# Reading a minibinder's interface with Cmr5, swap by swap

The starting design is a 67-residue minibinder that lays its second and third helices against a helical face of Cmr5, a CRISPR type III-B/RAMP module-associated protein from Methylococcaceae.

Target sequence: MQTRSQQHSKLAYEHISRISQDESNGWSENETKQYGALCHRFPILVLRSGLAQAVAFVSIKAAAGKKPYQTFLKHLSIIVSGESQEFAAFQQQIHRMALADYQRATRRVLDAAVWYKRFAVSLLKVEAGDTDD

Starting binder: MMTDEELREEIEALLKELEEMVEKMTNPKAKAAVEFQIQLFRERVARGDDLEIIIADVKETIRLVRN

Predicted starting complex, target first:
């Protein structure tokens, strides 16, 4: 039986190792840095502005077609609900949540973020504050 | 130190700027995403969330739309 922390560690590793290894149809170096930067920034956004607003921030770039932002939200939807979702559906799910479900989703996201940050450093070589435009 | 009234005036000015940017957007998915952001900001103001945090968040949204 896996703990939730073990489940988060496994998902984070699987998601980020795929990003680190995808070369033929994958991301540019800049796109990889953008995903890694999101891993570091997103939990800060959640703590400051709440889960719904944090997702809405990322959704702006996802809606503009930016692959790292779209992928980040798909990974996040798997953490929250166990299913990959498109960002617009995911935003609406969060917006409709009852308070108790919203608080649980927020806790899950913050707990999982520890693993995404660690693997962003170790596998993507993206440190806190490395990225920006 | 800004009063609540001054903070609300700044939020309205920033939201107006953001609404003008939205009117000029041509990508329908991006436009809808920013419109949803504006809805969230107005809901946060109405429920009494920290106005200084909201101002910072609206400014960040403007930066994201511009870039």
């Amino acid at each position: 039986m896996q703990t939730r922390s073990q489940q988060h560690s496994k998902l984070a590793y699987e998601h980020i190792s795929r990003i680190s290894q995808d070369e033929s149809n994958g991301w540019s170096e800049n796109e990889t840095k953008q995903y890694g930067a999101l891993c570091h920034r997103f939990p800060i956004l959640v703590l400051r502005s709440g889960l719904a607003q944090a997702v809405a921030f990322v959704s702006i770039k996802a809606a503009a077609g930016k692959k790292p932002y779209q992928t980040f939200l798909k990974h996040l939807s798997i953490i929250v609900s166990g299913e990959s979702q498109e960002f617009a559906a995911f935003q609406q799910q969060i917006h409709r949540m009852a308070l108790a479900d919203y608080q649980r989703a927020t806790r899950r996201v913050l707990d999982a973020a520890v693993w995404y940050k660690r693997f962003a450093v170790s596998l993507l070589k993206v440190e806190a504050g490395d990225t920006d435009d | 130190m800004m009063t609540d009234e001054e903070l609300r005036e700044e939020i309205e000015a920033l939201l107006k700027e953001l609404e003008e940017m939205v009117e000029k957007m041509t990508n329908p998915k991006a436009k809808a995403a920013v419109e949803f952001q504006i809805q969230l900001f107005r809901e946060r103001v109405a429920r009494g969330d920290d106005l200084e945090i909201i101002i910072a968040d609206v400014k960040e949204t403007i930066r994201l739309v511009r870039n």

On the binder's helix 2, Gln37, Leu40, Phe41 and Arg44 gather around target Gln53, while Phe36 and Glu43 meet target His95. On helix 3, Asp57 hydrogen-bonds to target Ser49, Glu60 rests against target Phe57, and Leu64 leans on target Ile60.

All structures and outcomes here are computed predictions, plausible but untested by experiment. Each variant is made from, and compared with, the best design so far: the incumbent.

## 1. D49E

D49E gives a better predicted binder and becomes the incumbent. Neither aspartate nor the longer glutamate keeps a steady hold on the target from this loop position, so the contacts do not explain the gain.

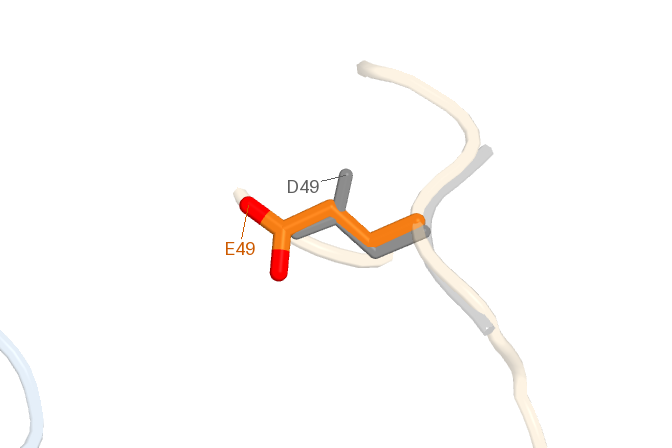
D49E, with the old side chain gray and the new one orange; target residues, blue in other close-ups, are too distant to draw. Throughout, dashed lines are the polar contacts of just the one model drawn; the text goes by what most predictions agree on, which may be fewer bonds.

## 2. D57Y and N67E

Together, D57Y and N67E are strongly disfavored by the calculation. At the binder's tail, Glu67 gains a salt bridge to target Lys61. On helix 3, Tyr57 lies against target Leu45 and Arg48, giving up aspartate's hydrogen bond to Ser49 and its contact with Phe57. That loss may outweigh the new bridge, though either swap could be responsible.

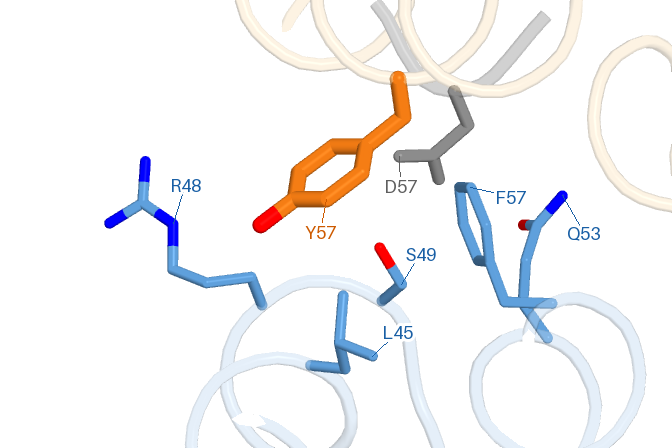
D57Y beside target Leu45, Arg48, Ser49 and Phe57.

## 3. N27M and D57K

With N27M in a loop and D57K on helix 3, the design is far less likely to bind, by the model, which cannot place it reliably. A positive lysine near target Arg48 is a plausible culprit, but the methionine's effect cannot be separated out.

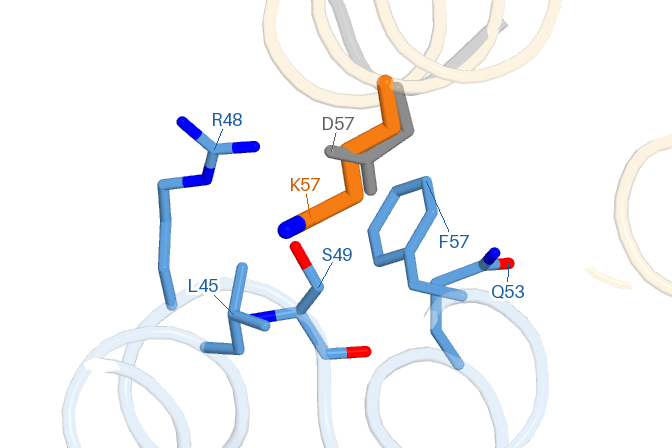
D57K, laid onto the earlier design's pose, near target Arg48, Ser49 and Phe57.

## 4. L40Y and V65A

With L40Y and V65A, the modelled interface improves, and both carry forward. On helix 2, Tyr40 keeps leucine's contacts with target Ala52 and Gln53, and its longer side chain also reaches His95. Ala65 on helix 3 just grazes target Ile60, where valine had no lasting contact. Meanwhile, binder Glu43 loses its hydrogen bond to target His95. Neither swap can claim the gain alone.

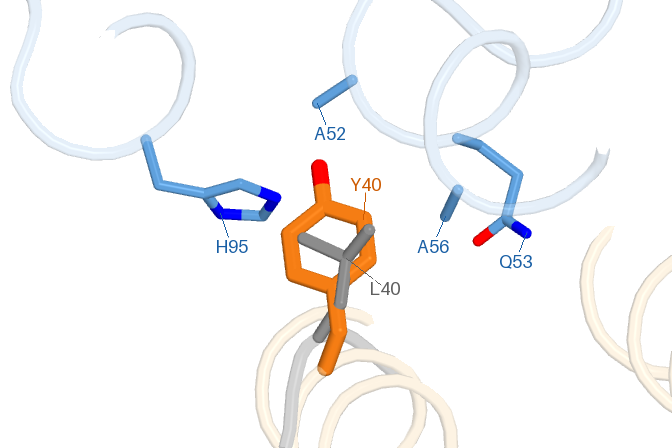
L40Y among target Ala52, Gln53, Ala56 and His95.

## 5. M1S and Q37N

M1S and Q37N leave predicted binding about the same, so the incumbent stays. The binder's first residue makes no steady contact in either form. On helix 2, the shorter Asn37 keeps glutamine's hydrogen bond to target Gln53, adds one to the backbone of Ala56, and nestles against Ala56 and Ile60. Richer contacts do not guarantee a better prediction.

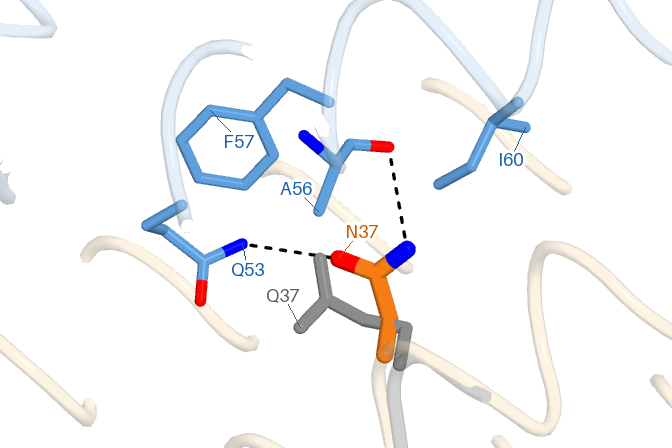
Q37N with target Gln53, Ala56, Phe57 and Ile60.

## 6. E60F

E60F is expected to reduce affinity sharply. In the incumbent, Glu60 on helix 3 forms a salt bridge with target Arg41 and touches Phe57. Phenylalanine touches both, plus target Leu45, but cannot pair with a charge. A bulky, nonpolar ring may be a poor match for this partly charged patch.

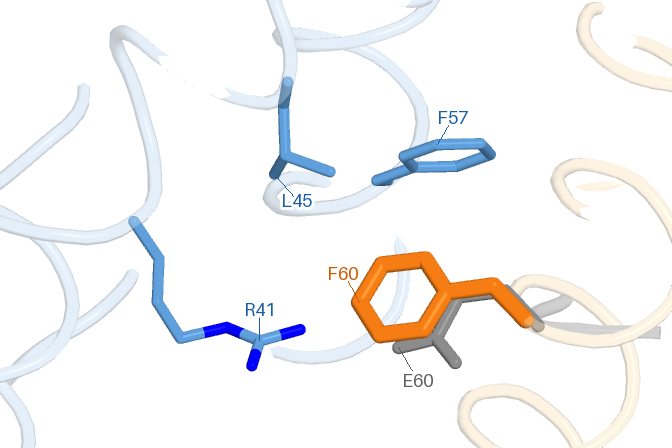
E60F facing target Arg41, Leu45 and Phe57.

## 7. F41Y and L64F

F41Y with L64F makes a much poorer predicted binder, with no dependable bound arrangement. Beforehand, binder Phe41 meets target Gln53, and binder Leu64 fits against target Phe57 and Lys61. A rigid ring may not fit where leucine does, though the pair leaves the cause open.

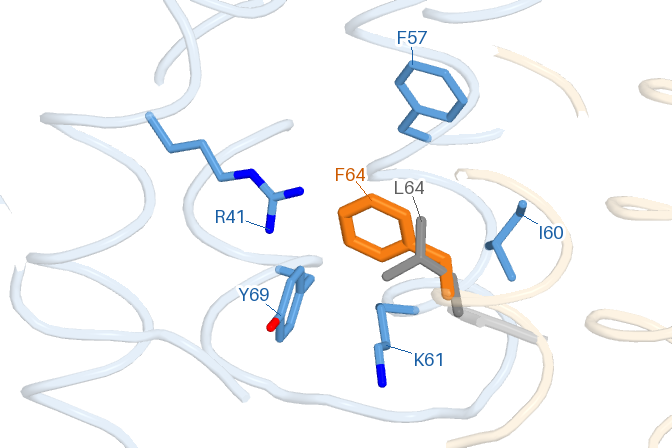
L64F with target Phe57, Ile60 and Lys61 among its neighbors.

## 8. L64D

Under L64D, the modelled interface deteriorates badly. Leucine's packing against target Phe57 and Lys61 gives way to glancing contact with Ile60 and Lys61, and no salt bridge forms with the lysine. This end of helix 3 appears to need a hydrophobic surface that the short, charged aspartate cannot supply.

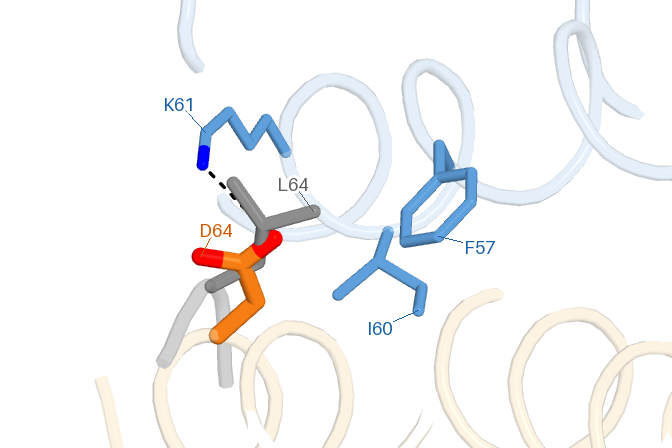
L64D near target Phe57, Ile60 and Lys61.

## 9. F36W and L64A

The calculation disfavors F36W combined with L64A. On helix 2, Trp36 trades phenylalanine's contact with target Gln91 for Ala56 and adds a hydrogen bond to His95. Binder Ala64 only brushes target Ile60 and Lys61. Losing leucine's bulk probably contributes, although the tryptophan may carry its own cost.

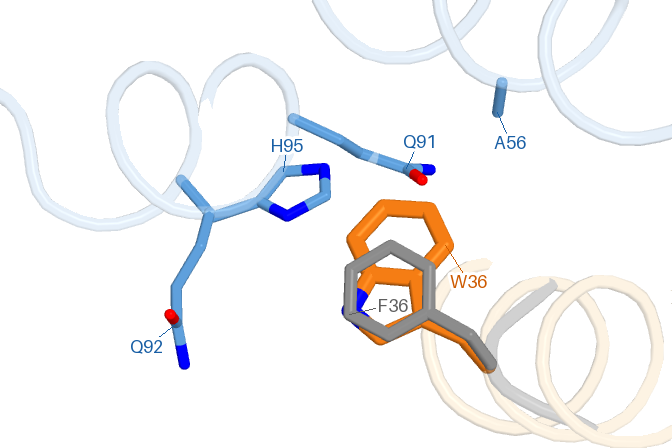
F36W beside target Ala56, Gln91, Gln92 and His95.

## 10. I53M

I53M makes little difference to predicted affinity and is not kept. On helix 3, isoleucine skims target Arg48 and Ser49, while the longer, flexible methionine settles against Arg48. Losses elsewhere may offset this: binder Arg44 no longer packs against target Gln53, nor binder Thr61 against target Ile60.

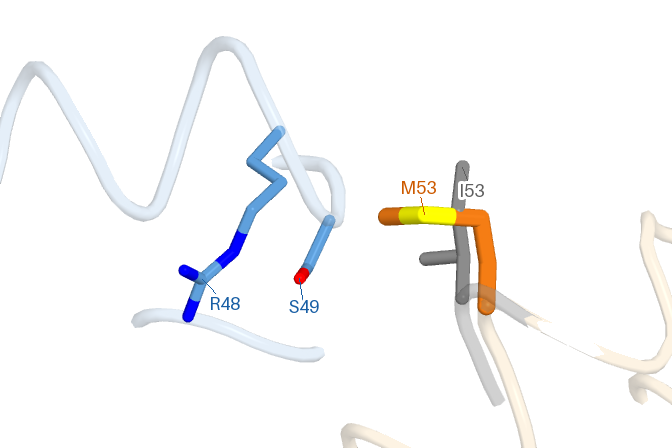
I53M next to target Arg48 and Ser49.

## 11. N27L

N27L is about as likely to bind as the incumbent, by the model, and is set aside. The loop's asparagine grazes target Ala63 and Ala64, and leucine makes firmer contact with Ala64. Such a small nonpolar patch at the rim seems to offer little.

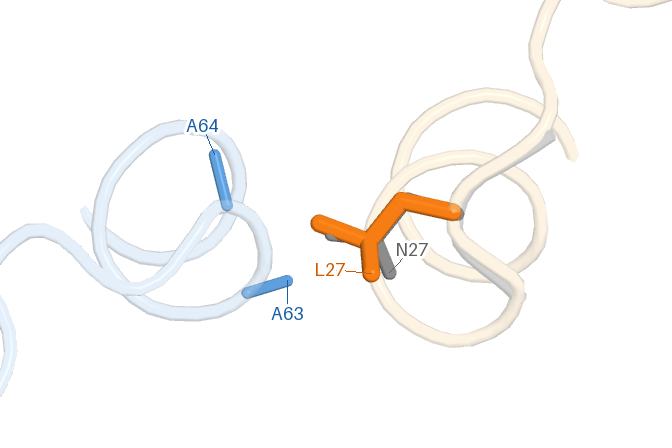
N27L alongside target Ala63 and Ala64.

## 12. Q37N and Y40L

Q37N and Y40L together are expected to enhance affinity, and this variant becomes the incumbent. Binder Asn37 again keeps the bond to target Gln53 while adding the Ala56 backbone bond and packing against Ala56 and Ile60. The restored Leu40 holds target Ala52 and Gln53 but releases His95, which regains its hydrogen bond with binder Glu43.

Q37N brings no gain in variant 5, alongside Ser1 and Tyr40, so its value may depend on its neighbors. Perhaps the smaller leucine lets helix 2 seat more comfortably.

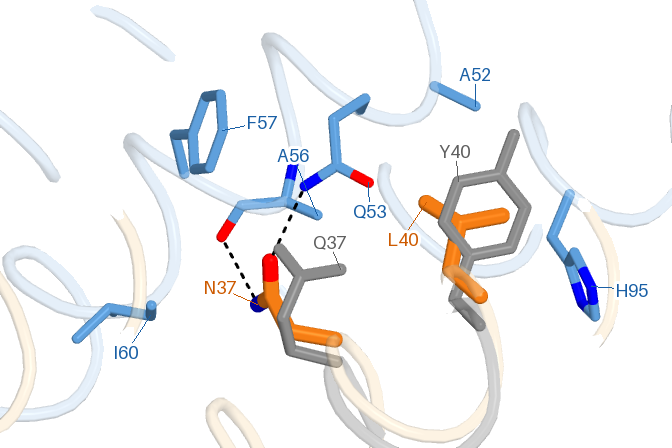
Q37N and Y40L against target Ala52, Gln53, Ala56, Ile60 and His95.

## 13. E43L and D57Q

E43L plus D57Q yields a far poorer predicted binder. Leu43 on helix 2 cannot make glutamate's hydrogen bond to target His95. Binder Gln57 still bonds to target Ser49, but loses both the Phe57 contact and the salt bridge that the incumbent's aspartate makes with target Arg48. Either or both of the missing acids could account for the drop.

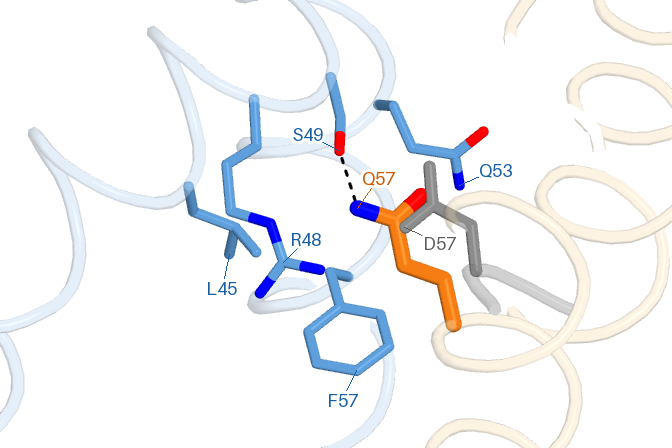
D57Q near target Arg48, Ser49 and Phe57.

## 14. E60Q

E60Q is essentially neutral in the calculation, and glutamate stays. Both side chains rest against target Phe57, and this incumbent shows no steady salt bridge to target Arg41. Negative charge therefore looks dispensable here, suggesting that phenylalanine's trouble lies in its shape or greasiness.

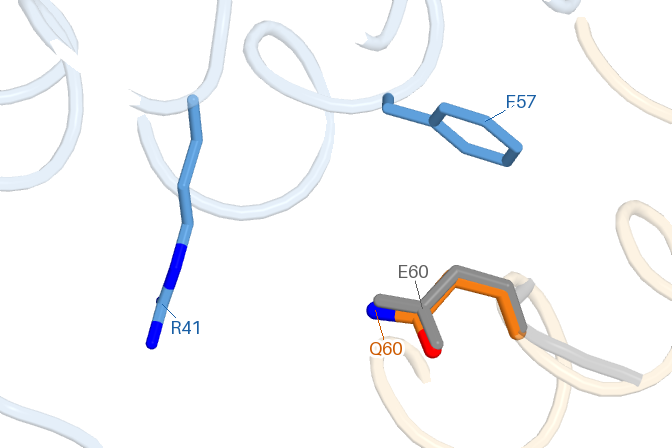
E60Q with target Arg41 and Phe57.

## 15. F36W and L40Q

With F36W and L40Q, the modelled interface deteriorates sharply. Binder Trp36 keeps phenylalanine's target partners, Ala56, Gln91 and His95. Binder Gln40, however, abandons target Ala52 and Gln53 and hardly reaches His95, whose bond to binder Glu43 also disappears. A polar amide probably suits this spot less than leucine or tyrosine does, though tryptophan may share the blame.

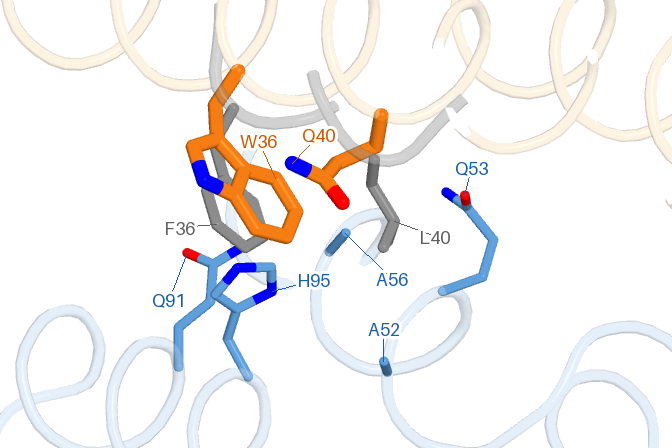
F36W and L40Q among target Ala52, Gln53, Ala56, Gln91 and His95.

## 16. F36L and T61W

Pairing F36L with T61W is heavily disfavored by the calculation. The smaller Leu36 retains target Gln91 and His95 but loses Ala56. On helix 3, where threonine touches target Ile60, Trp61 spreads over Ala56 and Phe57 as well. Binder Asn37 loses its bond to the target backbone and its Ile60 contact, so the large ring may be crowding it out.

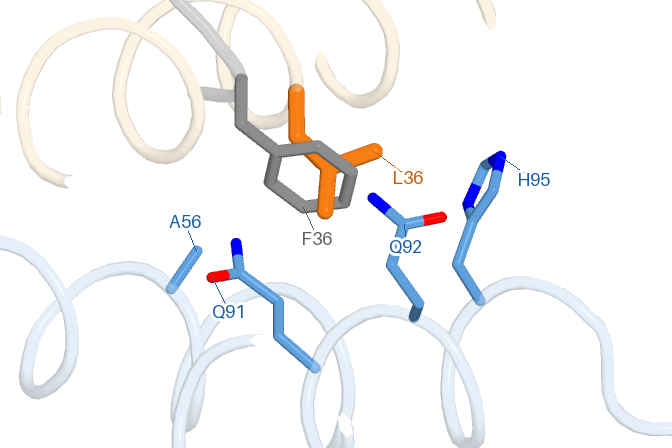
F36L facing target Ala56, Gln91, Gln92 and His95.

## 17. A30L and D57F

A30L and D57F are together expected to reduce affinity. On helix 2, Leu30 reaches target Ile60, whereas alanine only brushes Ala63. The new ring at binder position 57 touches target Leu45, Ser49 and Phe57, but can form neither the Arg48 salt bridge nor the Ser49 hydrogen bond. Added packing seems a poor substitute for those polar links.

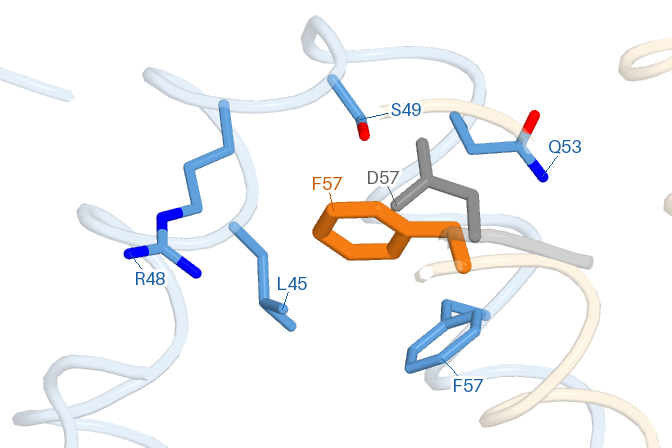
D57F beside target Leu45, Arg48, Ser49 and Phe57.

## 18. F41Y and E60R

F41Y with E60R leaves predicted affinity roughly level, and the incumbent stands. Binder Tyr41 keeps the ring's contact with target Gln53 and adds a hydrogen bond to it. Binder Arg60 keeps target Phe57 and reaches Leu45, but brings positive charge near target Arg41 and Arg48. These effects may cancel, or both may be small.

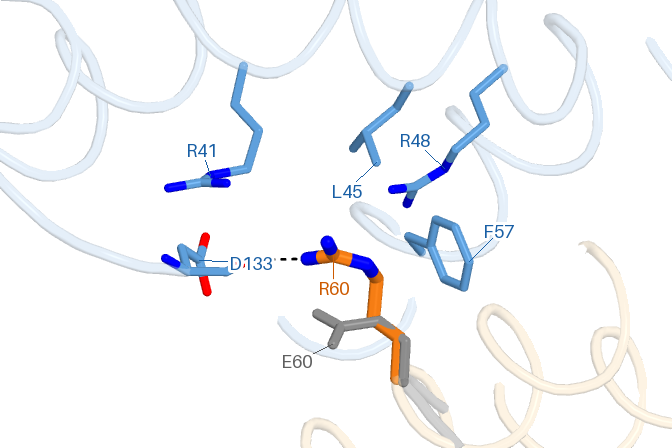
E60R near target Arg41, Leu45, Arg48 and Phe57.

## What Cmr5 wants from a binder

The best design is variant 12, a far better predicted binder than the start, with a confidently modelled interface. It carries Q37N, D49E and V65A.

Final binder: MMTDEELREEIEALLKELEEMVEKMTNPKAKAAVEFNIQLFRERVARGEDLEIIIADVKETIRLARN

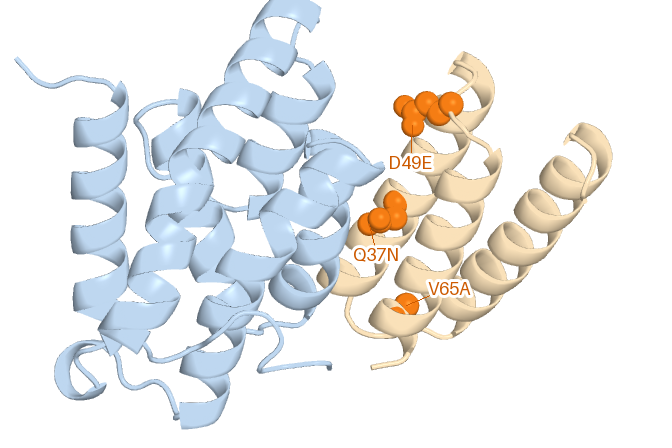
The final complex, with the target pale blue, the binder pale orange and side chains that differ from the start as orange spheres.

On the binder's helix 2, the predictions favor nonpolar packing interleaved with hydrogen bonds. Phe36 covers target Ala56, Gln91 and His95, and Leu40 sits against target Ala52 and Gln53. Alongside that leucine, the short amide of Asn37 links target Gln53 and the Ala56 backbone. Binder Arg44 and an aromatic ring at position 41 also engage target Gln53, while binder Glu43 bonds to target His95.

On helix 3, they favor aspartate at position 57, facing target Arg48 and Ser49, and leucine at 64, against target Phe57, Ile60 and Lys61. Every variant that replaces either fares worse, although position 57 never changes alone. Position 60 accepts flexible polar side chains without needing a negative charge.

The clearest things to avoid, by the model, are phenylalanine at binder position 60 and aspartate at 64. Paired swaps also caution against replacing Phe36, putting glutamine at 40 or adding tryptophan at 61. Across this face, the predictions tend to favor preserving the polar links over adding bulk for extra contact.